The target is an MPN domain-containing protein from Sphingobium.

Target sequence: MPFQANCELGAVDLYDAQGLLIERITLIGDHHSLAIDLAHLVPRLLACPCRTVILHHSHPSGRAEPSEADIAATRAVAGLLRLFGMQLHDHVIVGAQARFSFRGEGLI

Starting antibody Fv, numbered sequentially along each chain: VH: QVQLVESGGGLIQPGGSLRLSCAVSGFTVSYYDMTWVRQAPGKGLEWVSVILLFGETYYADSVVGRFTISRDNSKNTLYLQMNSLRAEDTAVYYCASDSPLPGSFGGLAYWGQGTLVTVSS VL: DIQMTQSPSTLSASVGDRVTITCRASQSISNYLAWYQQKPGKAPKLLIYDASSLQSGVPSRFSGSGSGTEFTLTISSLQPDDFATYYCQQYYSPSSLTFGQGTKVDIK

Predicted starting complex, target first:
Amino acid sequence: MPFQANCELGAVDLYDAQGLLIERITLIGDHHSLAIDLAHLVPRLLACPCRTVILHHSHPSGRAEPSEADIAATRAVAGLLRLFGMQLHDHVIVGAQARFSFRGEGLI
Amino acid sequence: QVQLVESGGGLIQPGGSLRLSCAVSGFTVSYYDMTWVRQAPGKGLEWVSVILLFGETYYADSVVGRFTISRDNSKNTLYLQMNSLRAEDTAVYYCASDSPLPGSFGGLAYWGQGTLVTVSS
Amino acid sequence: DIQMTQSPSTLSASVGDRVTITCRASQSISNYLAWYQQKPGKAPKLLIYDASSLQSGVPSRFSGSGSGTEFTLTISSLQPDDFATYYCQQYYSPSSLTFGQGTKVDIK
Repeated sequence: MPFQANCELGAVDLYDAQGLLIERITLIGDHHSLAIDLAHLVPRLLACPCRTVILHHSHPSGRAEPSEADIAATRAVAGLLRLFGMQLHDHVIVGAQARFSFRGEGLI
Repeated sequence: QVQLVESGGGLIQPGGSLRLSCAVSGFTVSYYDMTWVRQAPGKGLEWVSVILLFGETYYADSVVGRFTISRDNSKNTLYLQMNSLRAEDTAVYYCASDSPLPGSFGGLAYWGQGTLVTVSS
Repeated sequence: DIQMTQSPSTLSASVGDRVTITCRASQSISNYLAWYQQKPGKAPKLLIYDASSLQSGVPSRFSGSGSGTEFTLTISSLQPDDFATYYCQQYYSPSSLTFGQGTKVDIK
């Protein structure tokens, strides 16, 4: 099945202090950048009794390499979460041809 | 506690069809990438198919067009529909998932016990 | 498709030996590689993920190293429980989650 050319899917997984997945927030529709997602999500994240967050994104094009803007936004989220005693454990980007883990690549 | 239990294997003639099921407990099936891996008698592990958490599916070349991976969130179950079966599809079929917990992402941390499919005339 | 080639296909070793198994990818897969142990009649067991991270509950005598195209699983002092078949697997490309052919570690 072909990807829709201009659609990027995302999810935010929220874990409590015991590592239990509390909630997945699905980012569907026309959301194509982390900066837009952050403006919507941060208040929800700060209201949650979660300790650990994992970000997931799908790139329909098949490449998984983050943009400079994606790196900057991911680091900003990680920094903000740390101020509130939370952790961005990873940001994972998946395309048909490649996978990219921010933690695995040393970017966070 | 996480548990994956496969079922639906058996003896079938070439050209036949089977549907394998993988009942999942301990996590929600749609939250993680879910994978089918097979192993022919006396042979190594062979990746068959994956359904990603966003619903995208991929297949090994040996099965594409004949097998369909799917999941039913209301039953927390992963499926593999196998059509146009061939003798070379004879194998133990495992379902597997990456870890549902932070810190062990990337590897297939949980596996079922496997279910045997035998395709023979 | 990304081909994964293990060597050796079989090896004989004694309890206490240092055992090294290699896995080569046909293209760079960064560090998105796992190692599994499998005993007859059992499902595989994850040992190492992300090339070098030890899975919970796995003895510290197991270690992994490498990135790009060359990867190594090492058992520092072989134990009786370690006689098994070992597989590498890449998960860099979701469209082809390929395993190596396996390495059987036999007694003596």

All structures and effects on binding described here are computed predictions, not measurements.

The first mutant, VH L52F, F54Y and F105L, is predicted to bind far worse than the starting design, which remains the reference. Originally, VH L52 grazes target V94 and R99, VH F54 covers target L9, G10, A11, H56 and S58, and VH F105 rests on target V92. The mutant cannot be placed reliably, so the cause is unresolved.

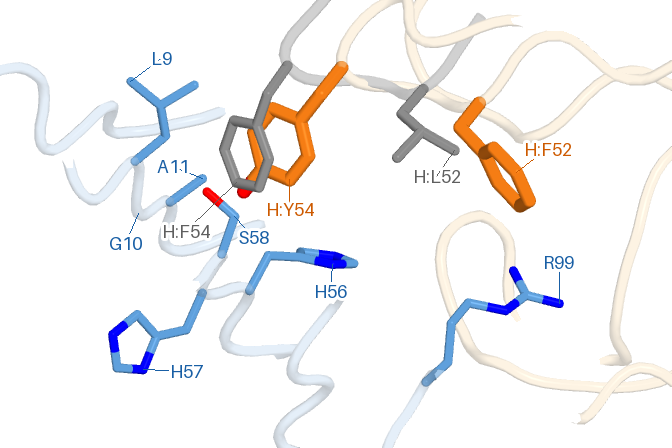
VH F54Y and L52F near target L9–A11, H56–S58 and R99, with old side chains gray, new ones orange and target residues blue. Each close-up shows one of several predicted models, with close polar atoms joined by dashes; a bond that most other predictions lack is treated as absent in the text.

VH L52W with E56L is also expected to be a far weaker binder. Leucine cannot reproduce the hydrogen bond from VH E56 to target S58. No dependable complex emerges, but both mutants so far put a ring at VH 52, where space may be limited.

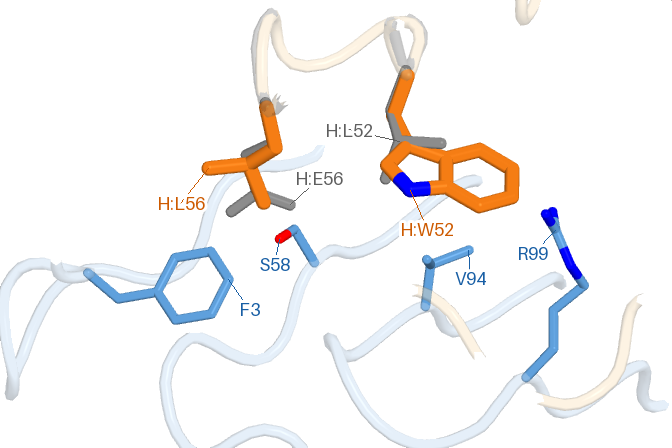
VH E56L and L52W laid onto the reference pose, with target F3, S58, V94 and R99.

Combining VH F54L and F105R with VL Y92L improves predicted binding, and this mutant becomes the reference. VH L54 still lies against target L9, G10 and S58, while VH R105 leaves target V92 to brush Y15, H56 and R99. VL L92 preserves the packing on target A98 and the backbone hydrogen bond with R99, so neither requires a ring. VL S93 gains contact with target Q97, although VH D33 loses its salt bridge to target R99. No single mutation can be credited.

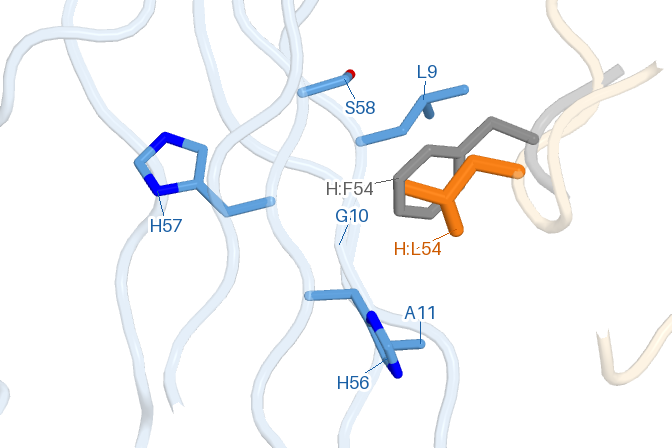
VH F54L beside target L9–A11 and H56–S58.

With VH P102S and VL S95L, the Fv is predicted to bind much worse. In the reference, VH P102 lightly touches target H89, and VL S95 hydrogen-bonds to the backbone of target A96. Losing proline's rigidity or serine's hydroxyl could matter, but the new pose is too uncertain to tell.

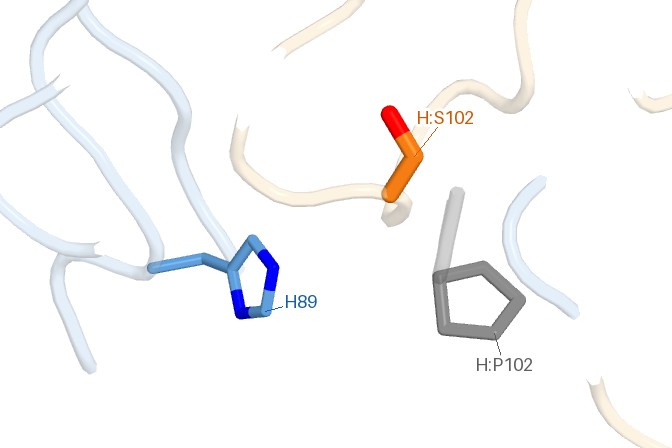
VH P102S beside target H89.

VH E56F and L101I are expected to make a much weaker binder. VH E56 has no stable contact in this reference, and VH L101 sits against target G19. These sparse contacts do not explain the result, and the mutant has no trustworthy pose.

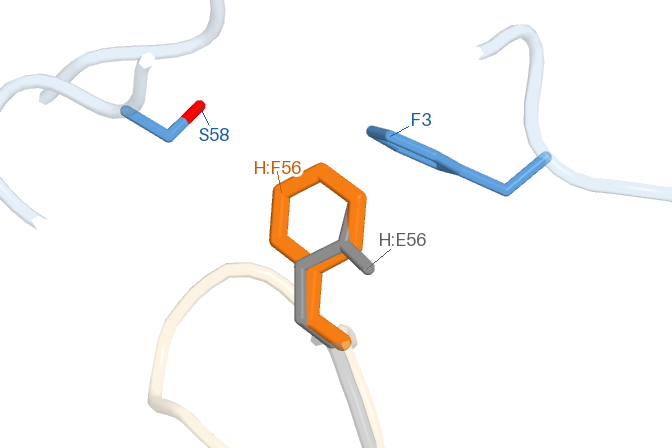
VH E56F laid onto the reference pose, with target F3 and S58.

The mutant carrying VL Y32H and Y91I is predicted to bind worse. VL Y32 packs against target R99 and hydrogen-bonds to the backbone of S101, while the VL Y91 backbone bonds to R99. Both replacements merely graze that arginine, and VL P94 loses its packing on target V94 and A98. One or both tyrosines probably help seat VL here.

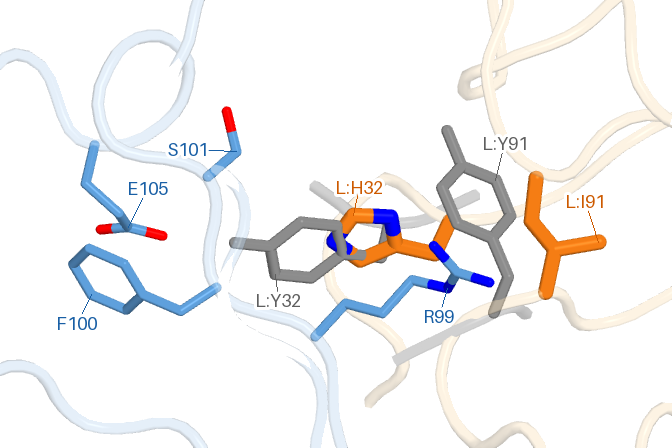
VL Y32H and Y91I with target R99, F100, S101 and E105.

VH Y32S together with G103E is expected to be a stronger binder, and both mutations are carried forward. VH S32 gives up faint contacts with target Y15 and L21, whereas VH E103 just reaches target H89, where glycine had no steady partner. The VH P102 backbone gains a hydrogen bond to H89, while VH Y31 and L53 lose interactions with target R24. Better placement of CDR-H3 may outweigh those losses.

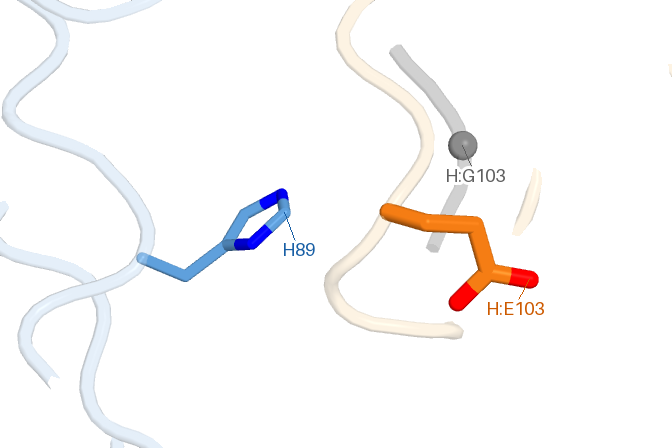
VH G103E beside target H89.

Adding VH L101F and VL S95N gives a mutant that is predicted to bind better and becomes the reference. VL N95 keeps serine's hydrogen bonds to target A96 and also packs against it, as a slightly larger polar side chain can. VH F101 only brushes target Y15 and G19, where leucine packed on G19, but VH R105 now rests on target I54. Other contacts recede, including that of VH P102 with I54, and either mutation could account for the gain.

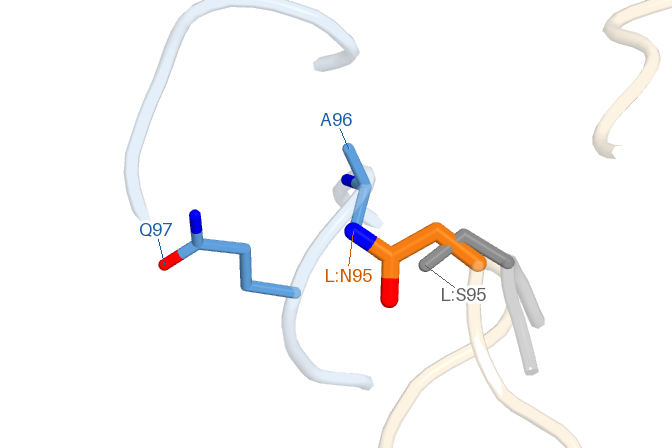
VL S95N with target A96 and Q97.

For VH Y31R and D33A with VL L92Y, predicted binding is far worse. The mutations remove the VH Y31 ring from target L21 and the carboxylate of VH D33, which in this reference again pairs with target R99. No reliable pose is found. Because tyrosine at VL 92 earlier made the same contacts as leucine, the VH mutations are the likelier cause.

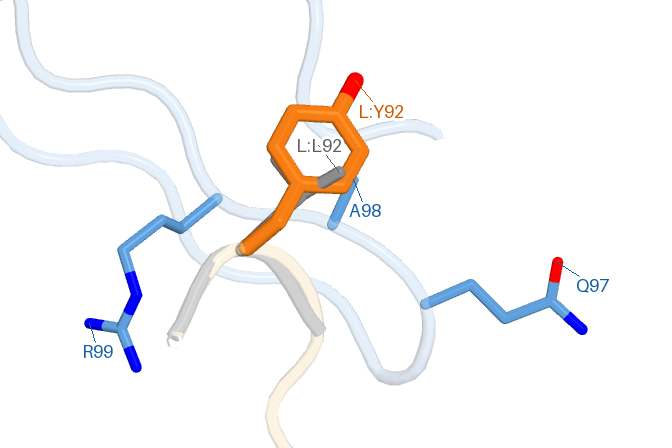
VL L92Y laid onto the reference pose, with target Q97, A98 and R99.

VH E56T plus VL L92D is expected to be a weaker binder. VH E56 now hydrogen-bonds to target S58 and lies against P60, whereas the shorter threonine only skims L9 and S58. VL D92 retains leucine's contacts and adds a hydrogen bond to the target R99 backbone. That bond apparently cannot offset the losses, which extend to target V94, A98 and G104.

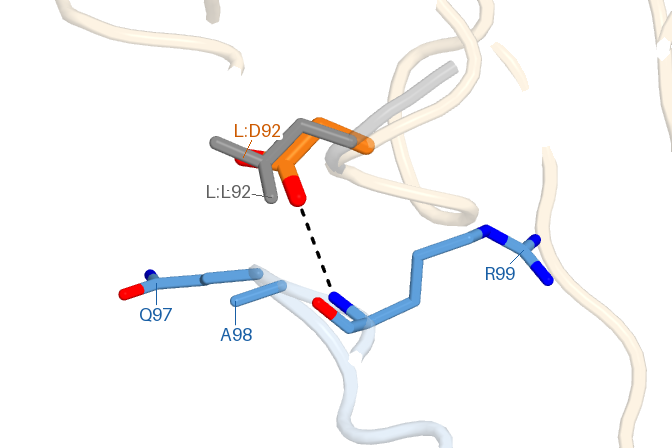
VL L92D with target Q97, A98 and R99.

The reversions VH L54F, E103G and R105F yield a mutant predicted to bind far worse. VH F54 adds target A11 and S58 to leucine's contacts, and the VH G103 backbone takes over the bond to target H89 from VH P102. VH F105 returns to target V92, giving up arginine's hydrogen bond to Y15 and packing on I54. The reference arrangement of CDR-H3 may matter more than broad coverage by VH 54.

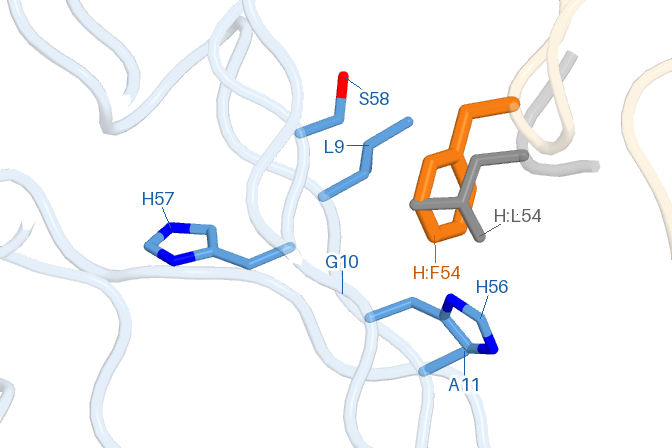
VH L54F with target L9–A11 and H56–S58.

When VH L54F is paired with VL Y32L, a far weaker binder is again expected. The phenylalanine spreads as before. VL L32 still packs on target R99 but lacks the hydroxyl for bonding to S101 and E105, and VL S30 also loses its bond to E105. This polar network plausibly matters, although VH L54F, shared with the previous mutant, may itself be costly.

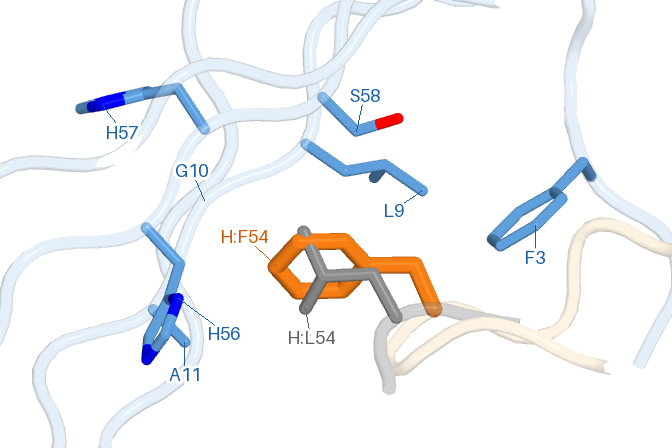
VH L54F with target F3, L9–A11 and H56–S58.

VH Y31L with L53E is predicted to bind much worse. VH L31 maintains contact with target L21. VH E53 trades leucine's packing on target H56 for a salt bridge to R24, but also approaches target D13. Repulsion between the carboxylates and the lost packing probably outweigh the new ion pair.

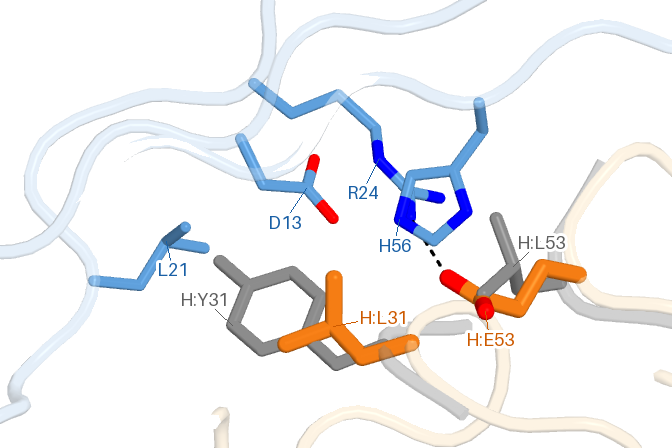
VH L53E and Y31L with target D13, L21, R24 and H56.

From VH D33N and L53F, a much weaker binder is expected. Asparagine lacks the charge that pairs VH D33 with target R99, and phenylalanine may crowd the site where VH L53 meets target H56. Without a credible pose, both explanations remain tentative.

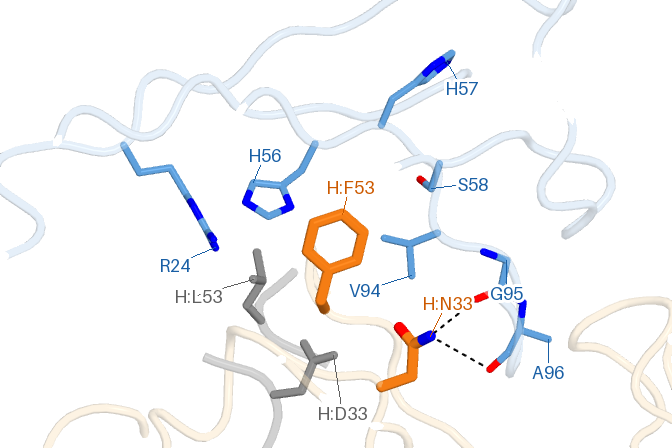
VH L53F and D33N with target R24, H56–S58 and V94–A96.

The mutant with VH L54V and R105Y is predicted to bind far worse. Valine may not reach target L9, G10 and H56 as leucine does, and tyrosine may not follow arginine's flexible path to target Y15 and I54. The modelled complex is too uncertain to separate these possibilities.

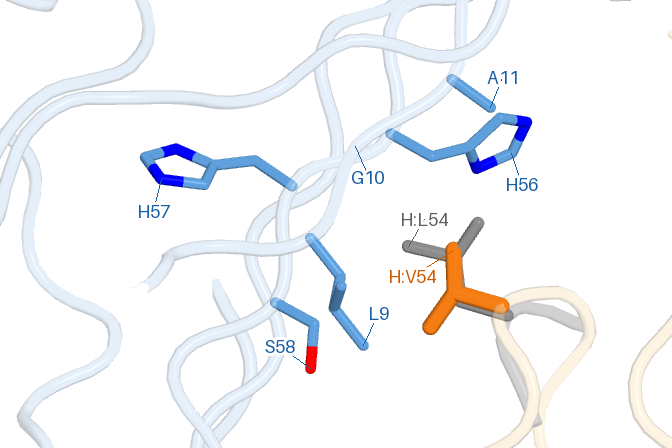
VH L54V with target L9–A11 and H56–S58.

The best design overall carries VH Y32S, F54L, L101F, G103E and F105R with VL Y92L and S95N. It is predicted to bind far better than the starting Fv, through a confidently modelled interface.

Final sequence: VH: QVQLVESGGGLIQPGGSLRLSCAVSGFTVSYSDMTWVRQAPGKGLEWVSVILLLGETYYADSVVGRFTISRDNSKNTLYLQMNSLRAEDTAVYYCASDSPFPESRGGLAYWGQGTLVTVSS VL: DIQMTQSPSTLSASVGDRVTITCRASQSISNYLAWYQQKPGKAPKLLIYDASSLQSGVPSRFSGSGSGTEFTLTISSLQPDDFATYYCQQYLSPNSLTFGQGTKVDIK

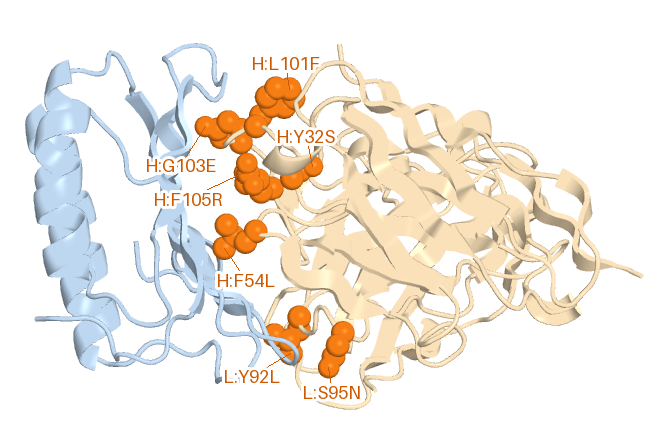
The final complex, with the target pale blue, the binder pale orange and side chains that differ from the start as orange spheres.

On VL, the predictions favor a binder that follows the target from V94 to E105. They favor tyrosines at VL 32 and 91 around target R99, the former also bonding to S101 and E105. Leucine at VL 92 and asparagine at VL 95 pair with the target backbone at R99 and A96, with VL P94 packing between them.

On VH, they favor an acidic residue at 33 opposite target R99, leucines at 52–54 against target V94, H56, L9 and G10, and glutamate at 56 reaching target S58. In CDR-H3, they favor VH P102 and E103 near target H89, and a long, polar arginine at VH 105 for target Y15 and I54.

Changes to avoid include rings at VH 52–54, a negative charge near target D13, neutralizing VH D33, and replacing VH E56 or VL Y32. Since every mutant combines mutations, these preferences at individual positions remain inferences.